Scientist: This site on the co-chaperonin GroES mixes acidic and basic side chains with exposed backbone and scattered nonpolar surface. How does an antibody repay the cost of stripping water from all that? Here are the sequences.

Target: MRLKPLGDRVVVKVIQAEEVTKGGVILPGTAKEKPQQGEVVAVGTGEYIDGKKVELEVKVGDRVIFSKYAGTEVKLDGEEYLLLRESDILAIIE

Starting antibody Fv: VH: EVQLVQSGAEVKKPGESLKISCKGSGYDFTSYWIGWVRQMPGKGLEWMGDIFPGNYATYYSEKFKVQVTISADKSISTAYLQWSSLKASDTAMYYCARGLTGVRDKLAYWGQGTLVTVSS VL: DIVMTQTPLSLSVTPGQPASISCRSSQSLLFESGNNALHWYLQKPGQSPQLLIYEASNRFEGVPDRFSGSGSGTDFTLKISRVEAEDVGVYYCMQDPQAPPTFGQGTKVEIK

This is the structural model for those sequences.
């Protein structure tokens, strides 16, 4: 991976997972829409707030849910990724 | 060759249920969004919603969110559009379409359409 | 929702002459990556829509090079350098960076 996000940006690759199970945010049968899922492959350097660097809460390897239309498409080495802001991430799947 | 083959035309009465299908072939069905588009007689195109069969993520236009259900069965490479109770205003041509990429709805490959006629 | 406005809504063209269709969006369709999420479709009489141009200016596979797209942000144009009989139908622009995706109202192109 050669893409290094800056600030509060996060690089996510869409995953093909059966279903969120342990501690999942999505409940079958209770939600009409199911948000998109992805794996964090890179995280930004953080943002400065009041002169202090605040690092992102998401980490490489985290599975996250996000709105389908969040972020920007990025193609690198024939692979498709999404460049999101951390605020576009709805939850981390633990 | 990417192909989307839809179920045949339907003639229904108001209040009846209906489930129409869209079978994809020639590509990895689980890797692309399948969207549904309505075209009322003599009118333009309206995006209804879509599904990502790999993880069953779904998204709906607010106009259609309570009117239809979008689903898929990845074991048979088939997406569905479903009504629990049809109305005469549901009379239209319905298309399924696959995105060009796995991320967005650049609807590149289209089914042949399913004409749904709802009349008393 | 992003409103897509096409002009003209109807166009009658002498064969071999150029045609131009405009699409205006109510919000910018330009991503930070520099891509415009604006696509063009043709629906020939009795047929399903077909993709012509994606991301404002890229021709889809098998689309003749007499079709070209241009524009950025909120203003986009589809041009046909020389209209042929097989080009008749309704042309739609579509955006997909914001949910829901939305289409323009269509431009009917006829041969006179």
């Amino acid at each position: 991976m050669r893409l290094k996000p800056l600030g509060d940006r996060v690089v996510v690759k869409v995953i093909q997972a059966e279903e969120v199970t342990k501690g999942g945010v999505i409940l079958p049968g209770t939600a009409k829409e199911k948000p998109q899922q992805g794996e964090v492959v890179a995280v930004g350097t953080g943002e400065y707030i009041d002169g202090k660097k605040v690092e992102l809460e998401v980490k490489v390897g985290d599975r996250v849910i996000f709105s389908k239309y969040a972020g920007t498409e990025v193609k690198l080495d024939g692979e498709e990724y999404l460049l999101l802001r951390e605020s576009d991430i709805l939850a981390i799947i633990e | 060759e990417v192909q989307l083959v839809q179920s045949g035309a339907e003639v229904k009465k108001p209040g009846e249920s209906l489930k129409i299908s869209c079978k994809g072939s020639g590509y990895d069905f689980t890797s692309y969004w399948i969207g549904w588009v309505r075209q009322m007689p003599g009118k333009g195109l309206e995006w209804m919603g879509d599904i990502f069969p790999g993880n069953y993520a779904t998204y709906y236009s607010e106009k259609f969110k309570v009117q239809v259900t979008i689903s898929a069965d990845k074991s048979i490479s088939t997406a569905y559009l479903q009504w629990s109770s049809l109305k005469a205003s549901d009379t239209a041509m319905y298309y399924c379409a696959r995105g060009l990429t796995g991320v967005r709805d650049k609807l590149a490959y289209w089914g042949q359409g399913t004409l749904v006629t709802v009349s008393s | 929702d992003i409103v897509m406005t096409q002009t003209p809504l109807s166009l009658s063209v002498t064969p071999g002459q150029p045609a131009s269709i405009s699409c205006r969006s109510s919000q910018s369709l330009l991503f930070e990556s520099g891509n415009n999420a604006l696509h063009w479709y043709l629906q020939k009489p009795g047929q399903s829509p077909q993709l012509l141009i994606y991301e404002a200016s890229n021709r889809f596979e098998g689309v003749p090079d007499r079709f070209s797209g241009s524009g950025s942000g909120t203003d986009f144009t589809l041009k046909i350098s020389r209209v042929e009989a097989e080009d008749v139908g309704v042309y739609y622009c579509m955006q997909d960076p914001q949910a829901p995706p939305t289409f323009g109202q269509g431009t009917k192109v006829e041969i006179k």

Colleague: We can compare mutants, numbering residues sequentially along each chain rather than by an antibody scheme. Every structure here, and every gain, loss or tie, is computed rather than measured.

Scientist: Take heavy N55D, in CDR-H2. Is it a stronger or weaker binder than the start?

Colleague: A weaker one, by prediction, so we keep the start. The asparagine hydrogen-bonds to target Q36 and the backbone of target I15, while the mutant has no reliable bound structure. Aspartate's side chain cannot donate a hydrogen bond, and its charge may be costly to bury.

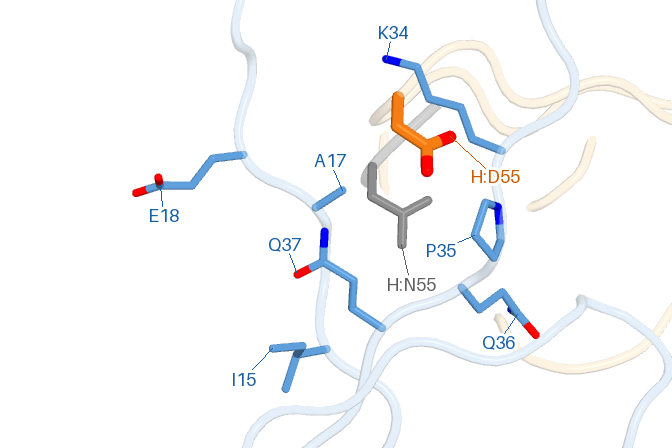
Heavy N55D near target I15, Q36 and Q37, with the old side chain gray, the new one orange and target residues blue. Only one of the repeated predictions is pictured each time, with dashes for its possible hydrogen bonds; a bond that most other predictions lack is treated as absent in the text.

Scientist: Suppose heavy G102R is present, in CDR-H3. Does the antibody become a poorer binder?

Colleague: No, it is predicted to bind better, and becomes the best design so far. Both residues hydrogen-bond to target E80 through their backbone. Elsewhere, heavy W33 gains contact with target Q36, and heavy R104 loses its packing against target Y69. These contacts don't clearly explain the gain, though a positive charge near the glutamate may help.

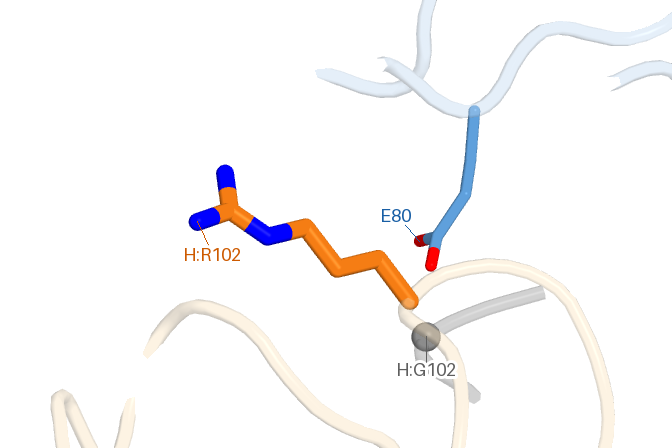
Heavy G102R beside target E80.

Scientist: Characterise the effect of heavy A57S, in CDR-H2.

Colleague: Very unfavourable: predicted binding suffers badly. Alanine rests against target Q36, and with serine the placement of the antibody becomes uncertain. The added hydroxyl may be buried without a partner, so alanine stays.

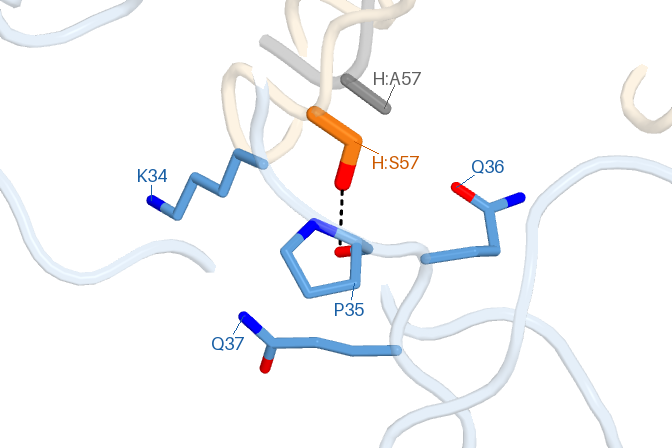
Heavy A57S with target K34, P35, Q36 and Q37.

Scientist: Do heavy G54R in CDR-H2 and heavy K106G in CDR-H3 together weaken the interaction?

Colleague: Yes, greatly in the model, and no dependable complex emerges. Heavy G54 normally makes a backbone-to-backbone hydrogen bond with target A17, and heavy K106 a salt bridge with target E73. Crowding the former or removing the latter could be responsible, but this mutant cannot separate them.

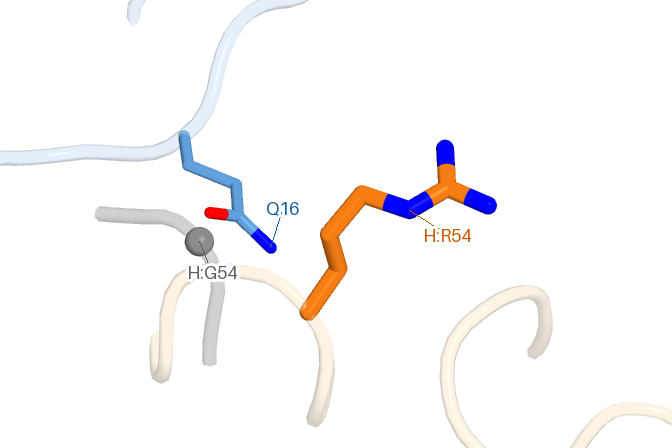
Heavy G54R near target Q16.

Scientist: Is heavy G54Y, by itself, stronger or weaker than the best design so far?

Colleague: Far weaker, as computed. The glycine lies against the backbone of target A17, whereas the tyrosine mutant finds no convincing fit. Both bulky replacements appear in poor mutants, which suggests this turn needs glycine's small size or backbone freedom.

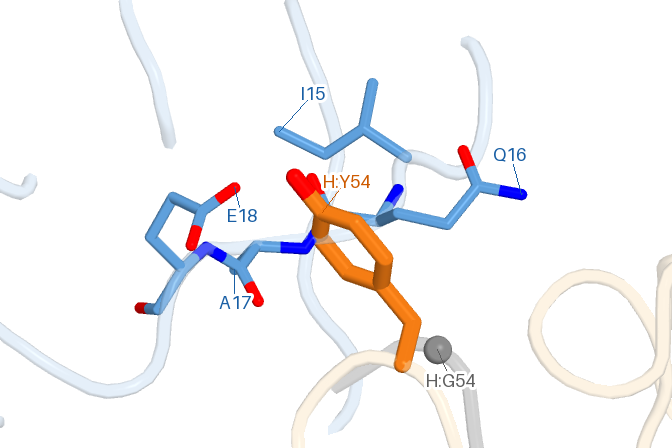
Heavy G54Y laid onto the earlier design's pose, with target I15, Q16, A17 and E18.

Scientist: Suppose the light chain carries P101E, in CDR-L3. Is binding poorer?

Colleague: No, predicted binding is far better, and we carry this forward. Proline simply packs against target Y69. Glutamate keeps that packing, hydrogen-bonds to the tyrosine and forms a salt bridge with target K68, while heavy R104 regains contact with target Y69. These gains apparently outweigh some lost hydrogen bonds from heavy T58 and Y59 to the target backbone, and a closer approach of heavy E62 to the like-charged target E33.

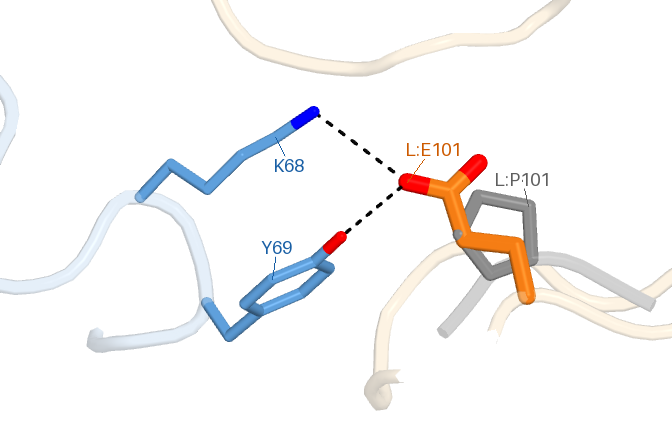
Light P101E with target K68 and Y69.

Scientist: How would you characterise light A99S, in the same loop?

Colleague: Strongly unfavourable in the prediction. Alanine's methyl group sits against target Y69, and the serine mutant has no trustworthy binding mode. That aromatic ring probably prefers a nonpolar neighbour here.

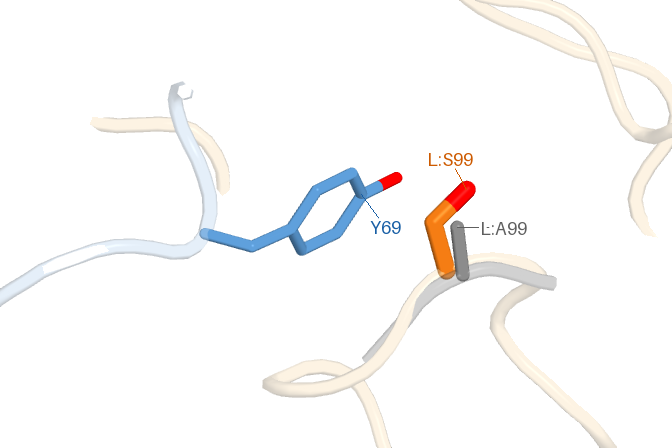
Light A99S laid onto the earlier design's pose, beside target Y69.

Scientist: Does light P97D, also in CDR-L3, weaken the interaction?

Colleague: No, the modelled interaction is essentially unaffected, and proline stays. Either residue only grazes target Y69. Heavy T58 recovers hydrogen bonds to the backbone of target K32 and K34, while heavy R104 trades the backbone of target A70 and G71 for that of Y69. These shifts may roughly cancel.

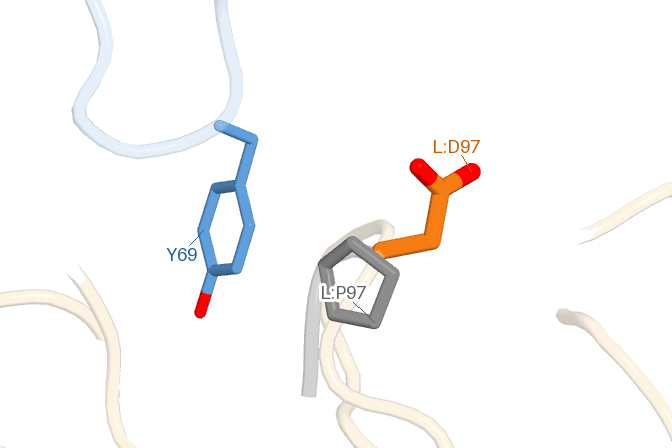
Light P97D near target Y69.

Scientist: Which describes heavy W33V in CDR-H1 combined with light D96Q in CDR-L3: stronger or weaker?

Colleague: Much weaker by prediction, with no well-defined complex. The tryptophan lies against target Q36 and K68, while the aspartate hardly reaches target Y69. Losing the broad indole surface is a plausible cause, but neither mutation is isolated.

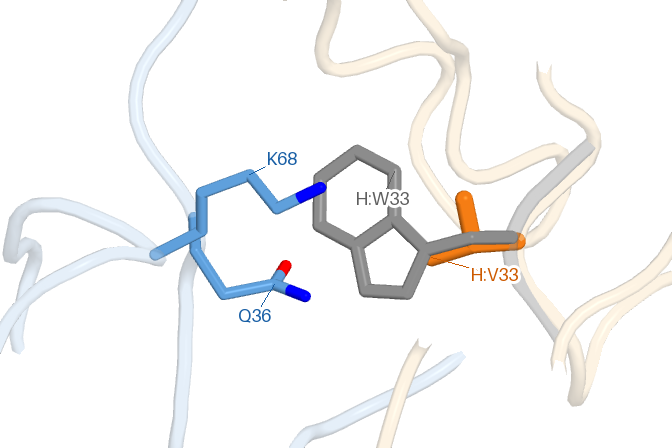
Heavy W33V laid onto the earlier design's pose, with target Q36 and K68.

Scientist: Suppose we have heavy N55S in CDR-H2 with heavy V103F in CDR-H3. Is that a poorer binder?

Colleague: No, a better one in the model, and now the best design so far. Valine packs only against target E73 in the preceding design, whereas phenylalanine spreads over target K13, V14, E73, E80, Y81 and L82. Even charged residues offer a ring some hydrocarbon surface. Serine keeps the hydrogen bond to target Q36 but gives up target I15 and Q37.

Elsewhere, heavy Y56 meets target E19 and heavy T58 regains bonds to the target backbone, while heavy S31 and T101 lose contacts. The ring's wider reach may explain the gain, but the credit belongs to the pair.

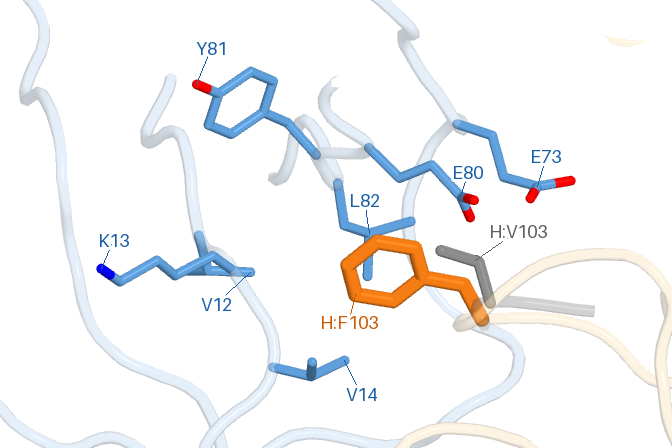
Heavy V103F among target K13, V14, E73, E80, Y81 and L82.

Scientist: Characterise heavy Y59H, in CDR-H2.

Colleague: Very unfavourable: expected binding drops sharply. Tyrosine nestles against target P35, K68 and Y69 and hydrogen-bonds to the backbone of target Q36 and K68. The histidine mutant cannot be placed reliably, perhaps because the shorter side chain cannot span those partners.

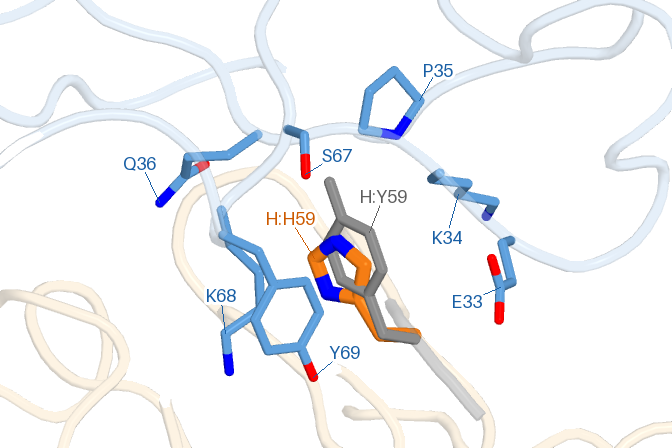
Heavy Y59H laid onto the earlier design's pose, with target P35, Q36, K68 and Y69.

Scientist: Does light P97V weaken the interaction?

Colleague: Yes, it is predicted to. Valine, like proline, only brushes target Y69. Heavy F103 loses target K13, and heavy R104 shifts from the backbone of target A70 and G71 to Y69. A similar arginine shift accompanies the neutral light P97D, so the contacts don't fully explain this loss.

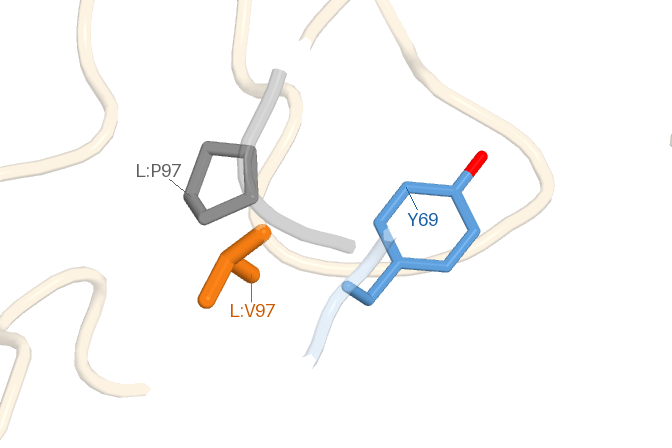
Light P97V near target Y69.

Scientist: Is heavy F103V with light E101I stronger or weaker than the best design so far?

Colleague: Far weaker, as modelled. Valine reaches only target E73 and L82 within the patch that phenylalanine covers. Isoleucine makes no lasting target contact, giving up glutamate's bonds to target K68 and Y69. Some heavy-chain packing elsewhere goes too. Both mutations probably contribute, in unknown shares.

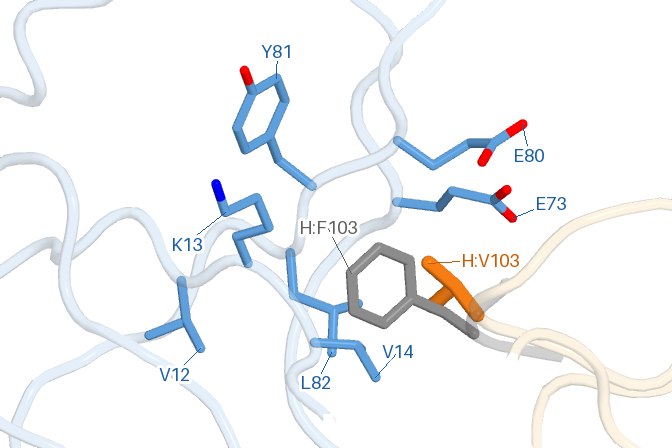
Heavy F103V among target K13, V14, E73, E80, Y81 and L82.

Scientist: Suppose CDR-H3 carries heavy K106P. Does binding get poorer?

Colleague: Yes, far poorer by prediction, and the bound arrangement is unresolved. Lysine pairs with target E73. Proline cannot make that salt bridge and may also distort the loop.

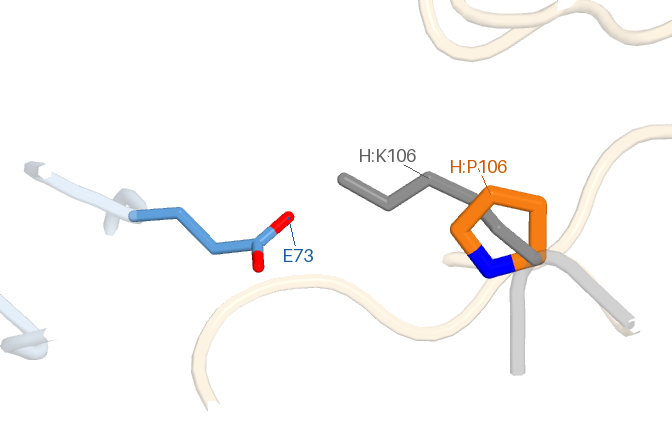
Heavy K106P laid onto the earlier design's pose, beside target E73.

Scientist: What is the effect of heavy R104M, in that same loop?

Colleague: Strongly unfavourable for computed binding. Arginine hydrogen-bonds to the backbone of target K68, A70 and G71 and leans on target E73. Methionine is long too, but its side chain has no donors for backbone carbonyls, which may be why no credible complex appears.

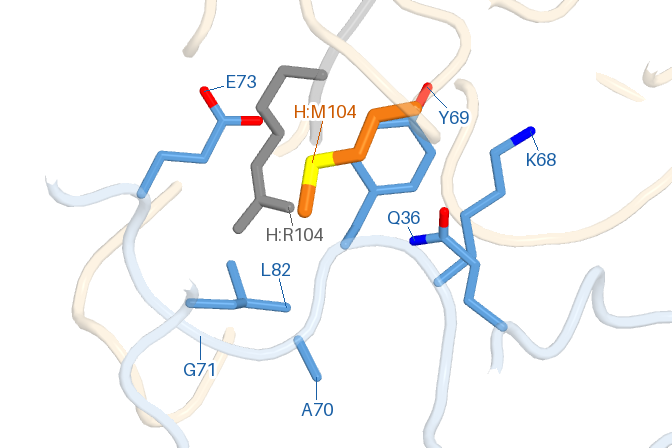
Heavy R104M with target K68, A70, G71 and E73.

Scientist: Do heavy R102V and heavy D105W, both in CDR-H3, weaken the interaction?

Colleague: Yes, the predicted loss is large, with no settled binding geometry. In the best design so far, heavy R102 packs against target V14 and E80 and forms a salt bridge with the latter, while heavy D105 pairs with target K68. Both charges disappear and tryptophan adds bulk, so I cannot blame either mutation alone.

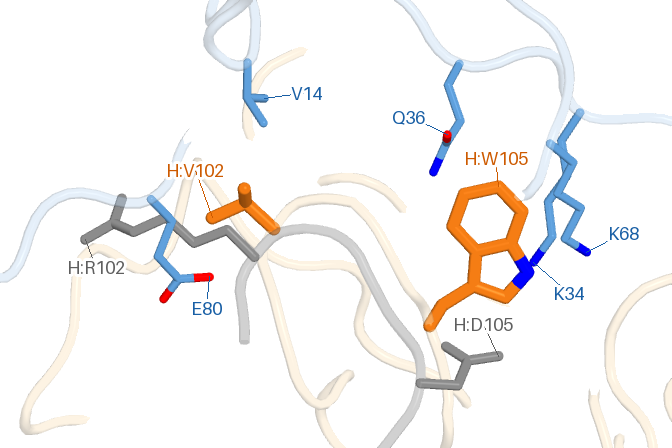
Heavy R102V and heavy D105W with target V14, K68 and E80.

Scientist: Which fits heavy F52D, in CDR-H2: stronger or weaker?

Colleague: Weaker, in the prediction. Phenylalanine covers target V14 and Q36, whereas aspartate scarcely reaches the glutamine. Heavy S55 also loses its hydrogen bond to target Q36 and rests against target Q37. A short, charged side chain seems a poor substitute for that nonpolar cover.

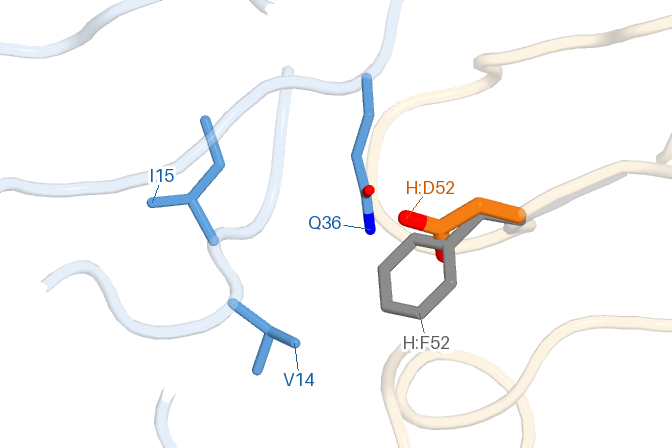
Heavy F52D with target V14, I15 and Q36.

Scientist: Suppose that loop has heavy T58R and heavy Y59E. Is the antibody a poorer binder?

Colleague: Yes, it is expected to be far poorer, and its position on the target is uncertain. Threonine hydrogen-bonds to the backbone of target K32 and K34, and tyrosine links target P35 and Q36 with K68 and Y69. Flexible charged residues probably cannot reproduce that fit, though their separate effects are unknown.

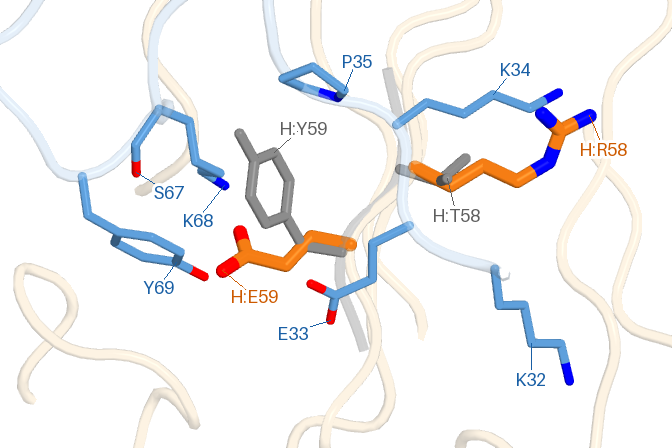
Heavy T58R and heavy Y59E laid onto the earlier design's pose, with target K32, K34, P35, K68 and Y69.

Scientist: Which design is best overall?

Colleague: The one carrying heavy N55S, G102R and V103F with light P101E. It has a confidently modelled interface and is predicted to bind far better than the start.

Its sequence: VH: EVQLVQSGAEVKKPGESLKISCKGSGYDFTSYWIGWVRQMPGKGLEWMGDIFPGSYATYYSEKFKVQVTISADKSISTAYLQWSSLKASDTAMYYCARGLTRFRDKLAYWGQGTLVTVSS VL: DIVMTQTPLSLSVTPGQPASISCRSSQSLLFESGNNALHWYLQKPGQSPQLLIYEASNRFEGVPDRFSGSGSGTDFTLKISRVEAEDVGVYYCMQDPQAPETFGQGTKVEIK

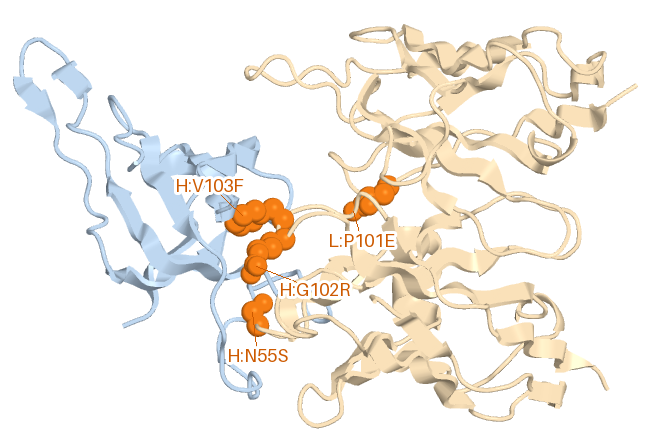
The whole final complex, with the target pale blue, the binder pale orange and side chains that differ from the start as orange spheres.

Scientist: So what does this target want from a binder?

Colleague: The predictions favour charges matched locally. Target K68 takes acidic partners at heavy D50, heavy D105 and light E101, the last having the clearest support. Target E80 and E73 take basic partners at heavy R102 and K106. Exposed target backbone takes hydrogen bonds from heavy T58, Y59 and R104.

They also favour aromatic cover from heavy F52 over target V14 and heavy Y59 against target P35 and Y69. Paired mutations suggest the same for heavy W33 against target K68 and heavy F103 around target L82. Close approaches suit small residues: heavy G54, heavy A57 and light A99. Heavy position 55 appears to suit a neutral hydrogen-bonding partner for target Q36.

The predictions argue against bulk at that glycine, hydroxyls on those alanines, aspartate at heavy 52 or 55, smaller replacements for the aromatic rings, and stripping the charged side chains from CDR-H3.